Designing a minibinder against BolA-like protein 2

The target, mammalian BolA-like protein 2: MELSSDYLREKLQRGLEAEHVEVEDTTLNRCATSFRVLVVSAKFEGKPLLQRHRLVNECLAEELPHIHAFEQKTLTPEQWTRERRK

The starting binder, 80 residues long: DPNYPFLMRVPFRGGLFADIYADRRNNILNAHIYRRLPDGRIVFMIQGVSIPVDADNVTRRELERIIRLARRIAERILAQ

Here is the predicted structure of the unmutated complex.
């Protein structure tokens, strides 16, 4: 399975109704596909980290077995506003 | 929950630690990053990492690998 940053971004945006998604390809070589994502969604409001990450992992359930390392950061829109403004 | 067994808690520097879970539904290991504040509260919990595994047969090598990845995240947080 060939995975791209655009493919993952689009799937996360749709599946989590995300306000903002950033996807960084962190693959060190062509053999170990890895990604770092930032996902901003109102669906994370009132949820502890475990539940937020579970939502992301379930959204990408078909892709995660093929990703060597998958890093995620899950923000509510309010948390995203604070990080952008300092 | 038998599908999401907790495996271990790994302490790092600066009050940071990782809780490591298996996810049998998706065949991944997860590490979730937290921070224990000086007053004892655990509040910093916005980052994690996953690697693919056979969740019914998690090896020592796979545990060591996700611990290394989690430690790298913790060090990035501390560098901020």
């Amino acid at each position: 399975m060939e995975l791209s940053s655009d493919y993952l971004r689009e799937k996360l945006q749709r599946g989590l109704e995300a306000e903002h998604v950033e996807v960084e390809d962190t693959t060190l070589n062509r053999c170990a596909t890895s990604f770092r994502v930032l996902v901003v969604s109102a669906k994370f409001e009132g949820k502890p980290l475990l539940q937020r990450h579970r939502l992301v992992n379930e959204c990408l359930a078909e892709e995660l077995p093929h990703i060597h390392a998958f890093e995620q950061k899950t923000l509510t829109p309010e948390q995203w506003t604070r990080e952008r403004r300092k | 929950d038998p599908n999401y067994p907790f495996l271990m808690r790994v302490p790092f520097r600066g009050g940071l630690f990782a809780d490591i879970y298996a996810d049998r539904r998706n065949n991944i290991l997860n590490a979730h990053i937290y921070r224990r504040l000086p007053d004892g509260r655990i509040v910093f919990m916005i980052q994690g990492v996953s690697i693919p595994v056979d969740a019914d047969n998690v090896t020592r090598r796979e545990l060591e690998r996700i611990i290394r990845l989690a430690r790298r995240i913790a060090e990035r947080i501390l560098a901020q």

The site has two parts. A target strand running from Ala69 to Leu75 pairs with the binder's fifth strand through backbone hydrogen bonds. Beside it, a helical surface of the target presents Leu49, Leu50, His53, Asn57, Ala61 and Leu64 toward the binder's sheet and loops. The binder's helix reaches target His68 and Glu71.

All structures and binding outcomes here are computed predictions, and none has been measured. Each step edits the reference, meaning the best design so far, and is compared with it. Edits always refer to binder positions.

Q: Does S50V reduce the binder's predicted affinity for the target?

A: Yes, it reduces it. Binder Ser50, on the pairing strand, makes a backbone hydrogen bond with target Phe70. Valine keeps that bond and adds contact with target Leu64 and Phe70, so the contacts alone do not explain the loss. A small polar side chain may fit better here, and serine stays.

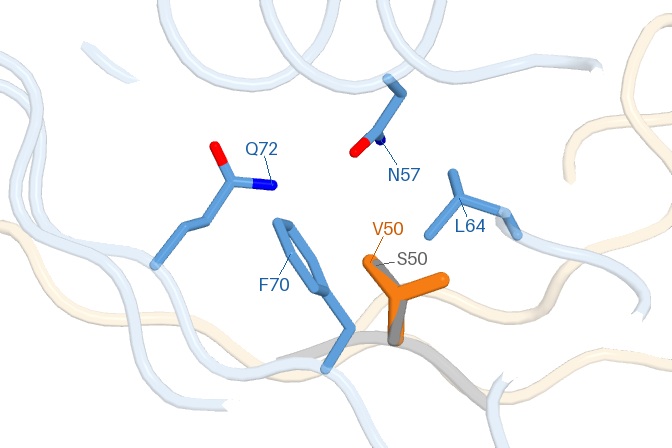
S50V beside target Asn57, Leu64, Phe70 and Gln72, with the old side chain gray, the new one orange and the target's residues blue. Dashes in these pictures mark polar contacts in a single prediction; the text goes by what most predictions agree on, which may be fewer bonds.

Q: Is the P52W variant predicted to be the better binder here?

A: No, it is predicted worse. Binder Pro52, further along that strand, nestles against target Pro65, Ile67 and His68. Tryptophan meets target Leu64 and Pro65 but gives up the two loop residues. Although binder Ser50 gains a hydrogen bond to target Asn57, and binder Leu69 reaches target Ala69, the compact proline seems to suit this corner better and is kept.

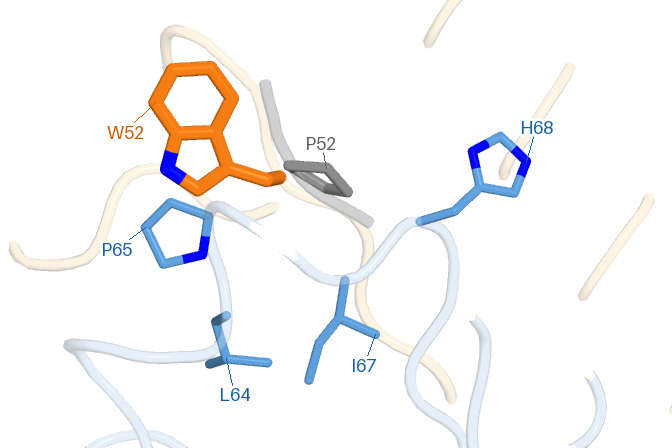
P52W with target Leu64, Pro65, Ile67 and His68.

Q: How does I73K fare against the target compared with the reference?

A: It is predicted to fare far worse. Ile73, on the binder's helix, rests against target Glu71. Lysine might seem a natural partner for that acid, but the variant cannot be placed reliably on the target. Isoleucine probably supplies packing that a flexible, charged chain cannot, and it remains.

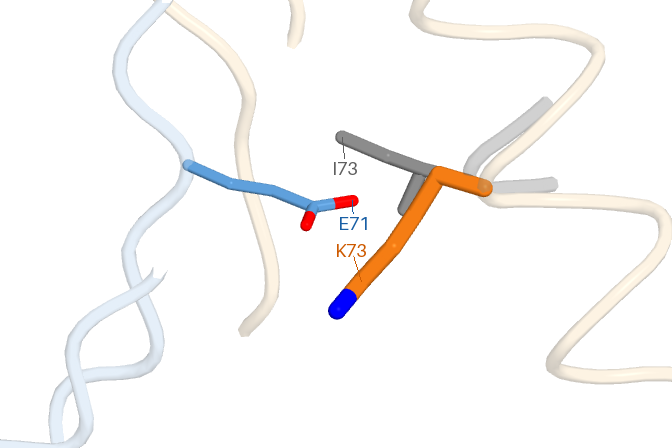
I73K with target Glu71.

Q: Does I28Y leave predicted binding better or worse than the reference?

A: Worse. Ile28, on the binder's third strand, lies against target Asn57 and Leu64. With tyrosine, the arrangement of the complex is too uncertain to read contacts from. The ring may be too large for this spot, and the edit is dropped.

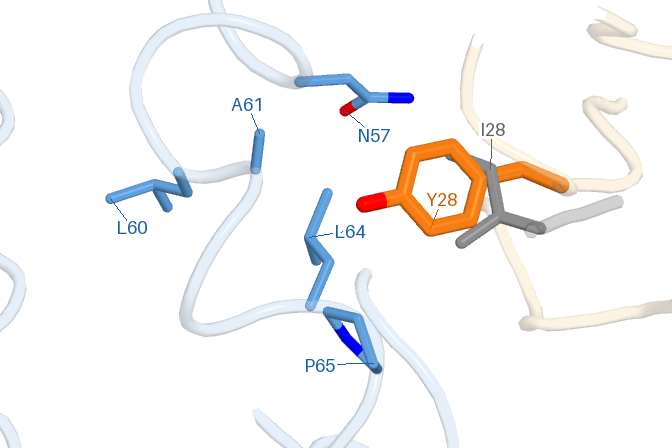
I28Y among target Asn57, Leu60, Ala61, Leu64 and Pro65.

Q: Put plainly, does R25K/R76M help or harm modelled binding?

A: Neither, really. Binder Arg25, in a loop, forms a salt bridge with target Glu58, which lysine only grazes. Binder Arg76, on the helix, pairs with target Glu71 but sits near the like charge of target Arg36, and methionine removes both attraction and repulsion. Elsewhere, binder His32 gains a hydrogen bond to target His53, while binder Gln47 and Ile51 lose their contacts with the target strand. These effects may cancel, and the reference stands.

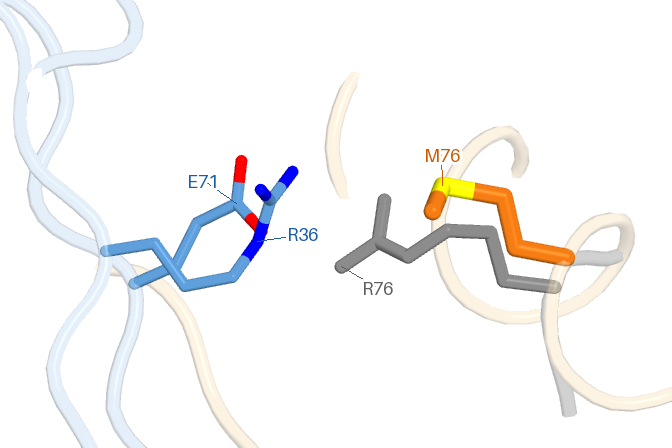
R76M with target Arg36 and Glu71.

Q: Does R65P improve the modelled fit with the target?

A: Yes, predicted binding improves. Arg65, on the binder's helix, leans on target His68 and hydrogen bonds to its side chain and backbone. Proline has no consistent contact with the target and usually strains a helix, so the contacts leave this gain unexplained. R65P is carried forward into the reference.

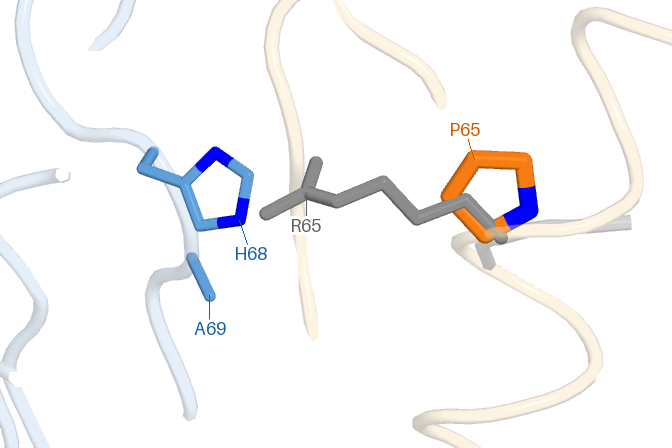
R65P with target His68 and Ala69.

Q: Does N30G reduce the binder's computed affinity?

A: Yes, it reduces it greatly. Asn30, on the binder's third strand, hydrogen bonds to target Asn57. Glycine loses that bond, and binder Ile28 also slips away from the same target residue. A new salt bridge from binder Asp1 to target Arg54 does not make up the difference. Glycine may loosen the strand as well, and asparagine stays.

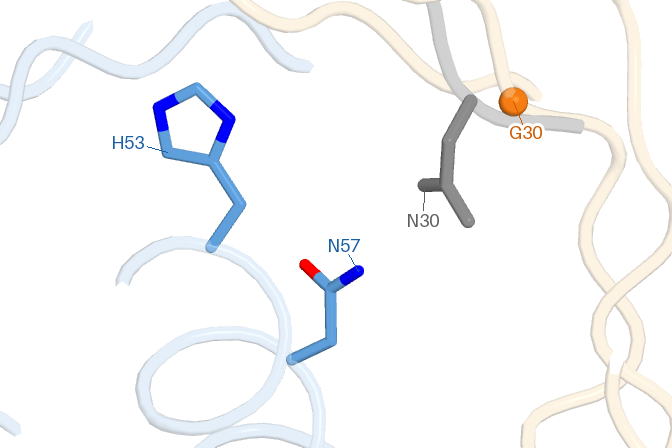
N30G with target His53 and Asn57.

Q: Is the G48T variant predicted to bind better than the reference?

A: No, it is predicted far worse. Binder Gly48 sits on the pairing strand, its backbone bonded to that of target Gln72. The threonine variant yields no trustworthy model of the complex. A plausible reading is that the chains come too close here to admit a branched side chain, and glycine is retained.

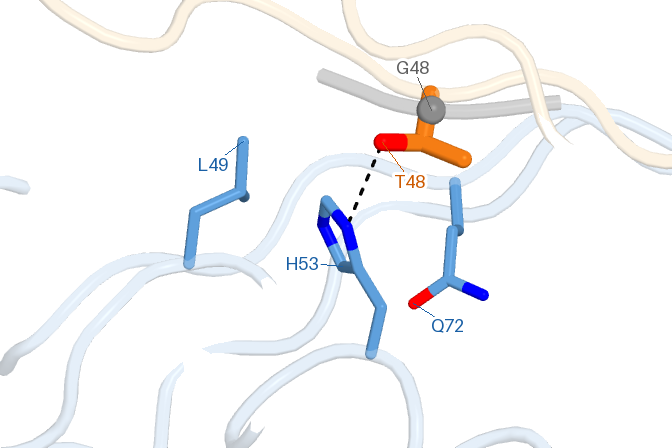
G48T with target Leu49, His53 and Gln72.

Q: Briefly, how does M45L fare compared with the reference?

A: Its predicted binding is far worse. Met45, in a binder loop, only brushes target Leu49 in the reference, and leucine makes no lasting contact. So small a change in contacts does not account for so large a drop. The swap looks conservative, yet it is left behind.

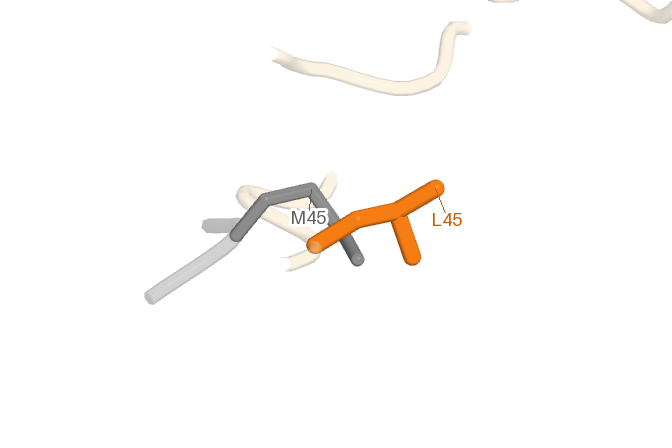
M45L, with no target residue near enough to be drawn.

Q: Is the binder expected to hold the target better or worse with I46N?

A: Far better. Binder Ile46, in the loop leading into the pairing strand, touches target Leu49, Thr74 and Leu75. Asparagine keeps the Leu75 contact and makes a backbone hydrogen bond with Thr74, one present at the start but absent from the reference. Binder Leu69 also settles against target Ala69. Since the bond runs between backbones, asparagine probably helps by letting the loop adopt a shape suited to pairing. I46N joins R65P in the reference.

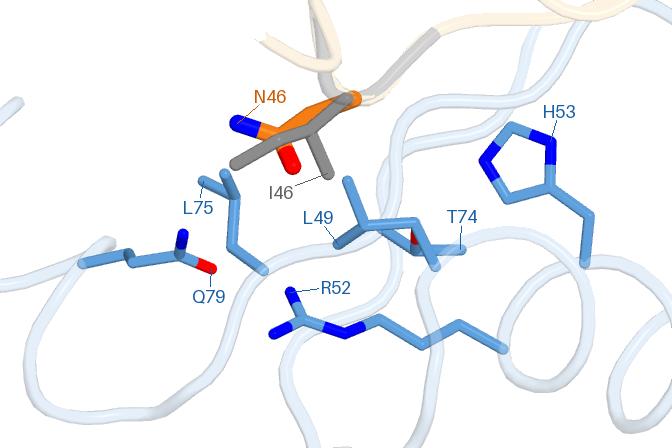
I46N among target Leu49, Arg52, His53, Thr74, Leu75 and Gln79.

Q: Does F44Y/L69V help or harm predicted binding?

A: It harms it. Position 44, on the binder's fourth strand, meets target Leu49 with either ring. On the binder's helix, Leu69 contacts target Ala69, whereas valine contacts target Glu71. The added hydroxyl or the shorter helix side chain could be responsible, but neither is tested alone. Both edits are set aside.

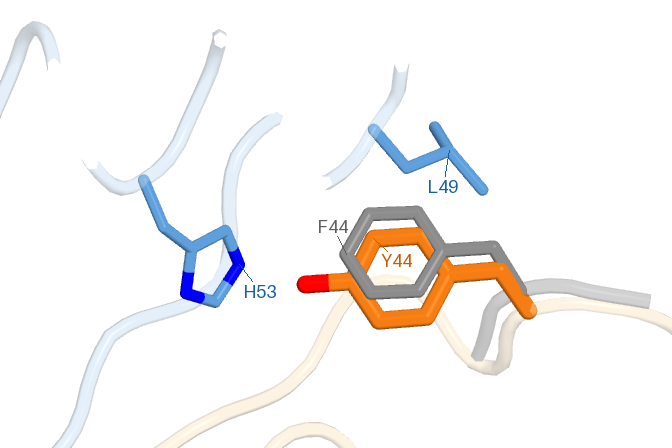
F44Y with target Leu49 and His53.

Q: Does I73Y improve complementarity at the modelled interface?

A: No, predicted binding worsens sharply. Tyrosine hardly reaches target Glu71, where binder Ile73 rests. Binder Asn46 and Ile51 lose touch with target Leu75 and Ala69, while binder Tyr4 and Asn26 pick up target Glu58 and Ala61, as if the binder tilts away from the target strand. Together with I73K, this suggests that the position needs a compact aliphatic side chain. Isoleucine stays.

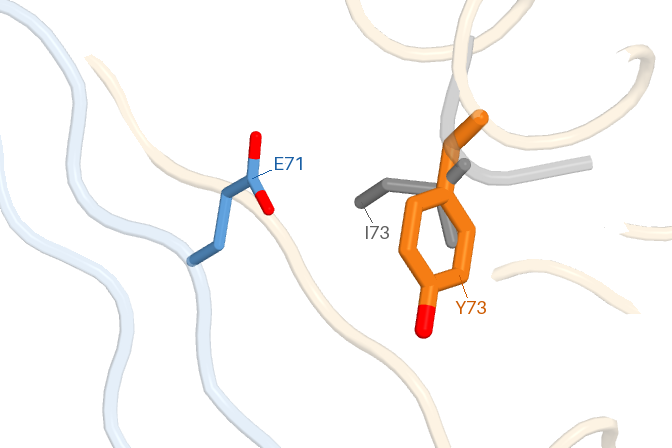
I73Y with target Glu71.

Q: Does Y34W reduce the binder's expected affinity?

A: No, it leaves it about as is. Tyr34, on the binder's third strand, has no stable target contact in the reference, while tryptophan reaches target Leu49. The extra hydrophobic contact brings no clear benefit, so the reference is unchanged.

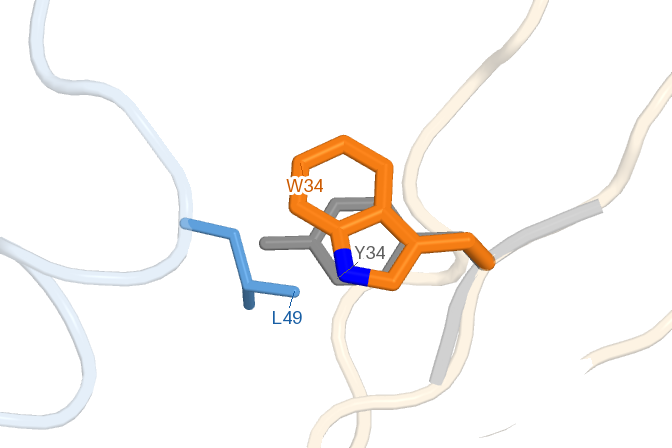
Y34W with target Leu49.

Q: Is the N26Y/H32N variant predicted to be the better binder?

A: No, it is predicted comparable. Binder Asn26, in a loop, skims target Ala61 and Pro65, whereas tyrosine lies against target Glu58 and Ala61. On the third strand, replacing binder His32 with asparagine preserves a hydrogen bond to target His53 but trades packing against target Leu50 and His53 for Leu49. The edits may each be neutral or may offset one another, and neither is kept.

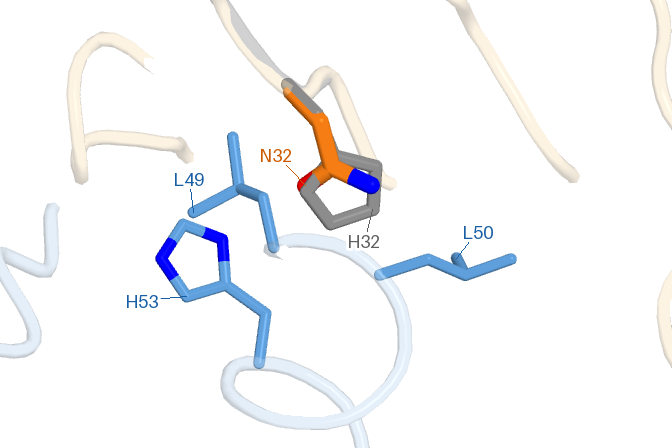
H32N with target Leu49, Leu50 and His53.

Q: How, in short, does N26L/I28L fare compared with the reference?

A: It is predicted to fare better. At binder position 26, leucine replaces asparagine's glancing contacts with packing against target Asn57 and Ala61. At binder position 28, leucine meets target Asn57 and Leu64 just as isoleucine does. Fuller nonpolar cover of the target helix is a likely reason, though neither edit can take the credit alone. Both enter the reference.

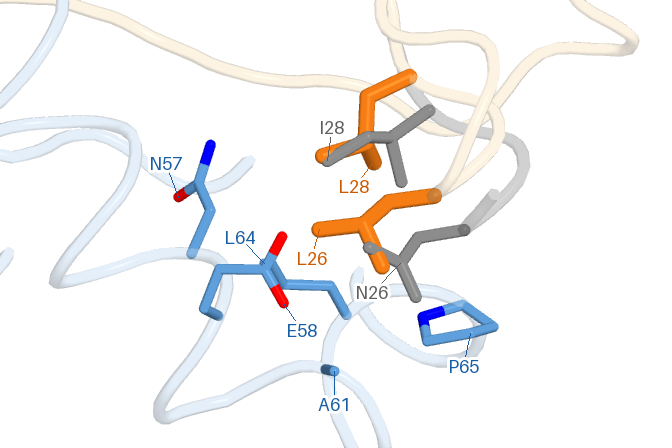
N26L/I28L among target Asn57, Glu58, Ala61, Leu64 and Pro65.

Q: Does S50R leave computed binding better or worse than the reference?

A: Far worse. Binder Ser50 now hydrogen bonds to target Asn57 as well as to the backbone of target Phe70. Arginine keeps both bonds, adds others to target His53 and Gln72, and presses against all of these residues. Binder Pro52 gains target Pro65, but binder Leu28 and Leu69 lose target Asn57 and Ala69. As with valine, a larger side chain makes more contacts yet does worse, which suggests crowding. Serine remains.

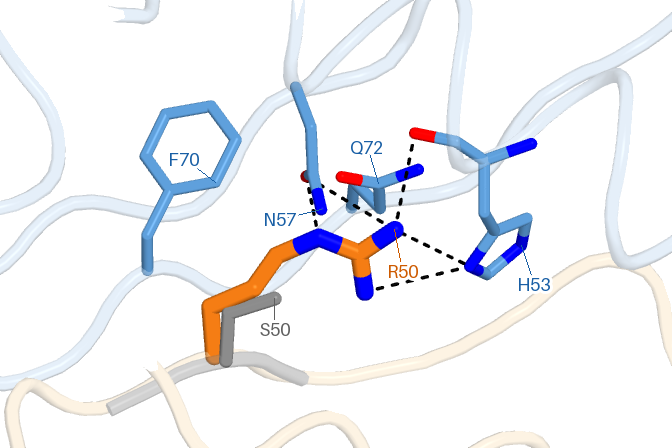
S50R with target His53, Asn57, Phe70 and Gln72.

The best design of the series carries N26L/I28L/I46N/R65P. It is predicted to bind far better than the start, and its interface is modelled with confidence.

Its sequence: DPNYPFLMRVPFRGGLFADIYADRRLNLLNAHIYRRLPDGRIVFMNQGVSIPVDADNVTRRELEPIIRLARRIAERILAQ

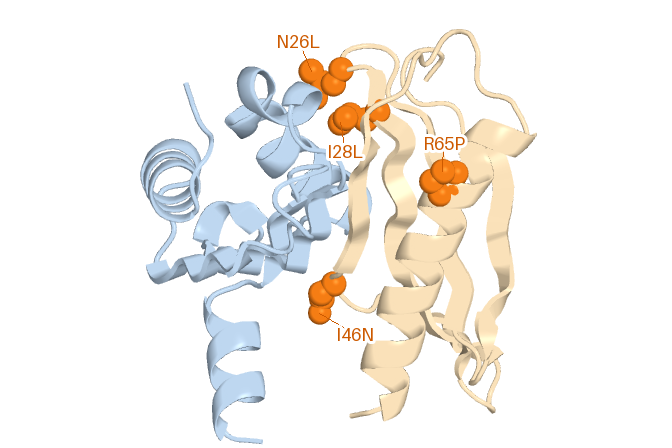
The whole final complex, with the target pale blue, the binder pale orange and the side chains that differ from the start as orange spheres.

The predictions favor a binder that pairs closely with the target's strand, with binder Asn46, Gly48 and Ser50 making backbone bonds to target Thr74, Gln72 and Phe70. They prefer asparagine to isoleucine at 46, glycine at 48, a small polar serine at 50 and a compact proline at 52 against the target's loop.

Over the target's helical surface, they favor leucines together at binder positions 26 and 28, and asparagine over glycine at 30, all near target Asn57. Binder His32, Tyr34 and Phe44 gather around target Leu49, with the histidine also bonding to target His53, though 32 and 34 appear to tolerate some change. On the binder's helix, aliphatic Leu69 and Ile73 meet target Ala69 and Glu71. Binder Met45 and Pro65 are also preferred, for reasons the contacts do not reveal.

The predictions argue against added bulk at binder positions 48, 50 and 52, tyrosine at 28, and lysine or tyrosine at 73. On this target, they favor side chains that leave room for close backbone pairing over those that simply touch more of the surface.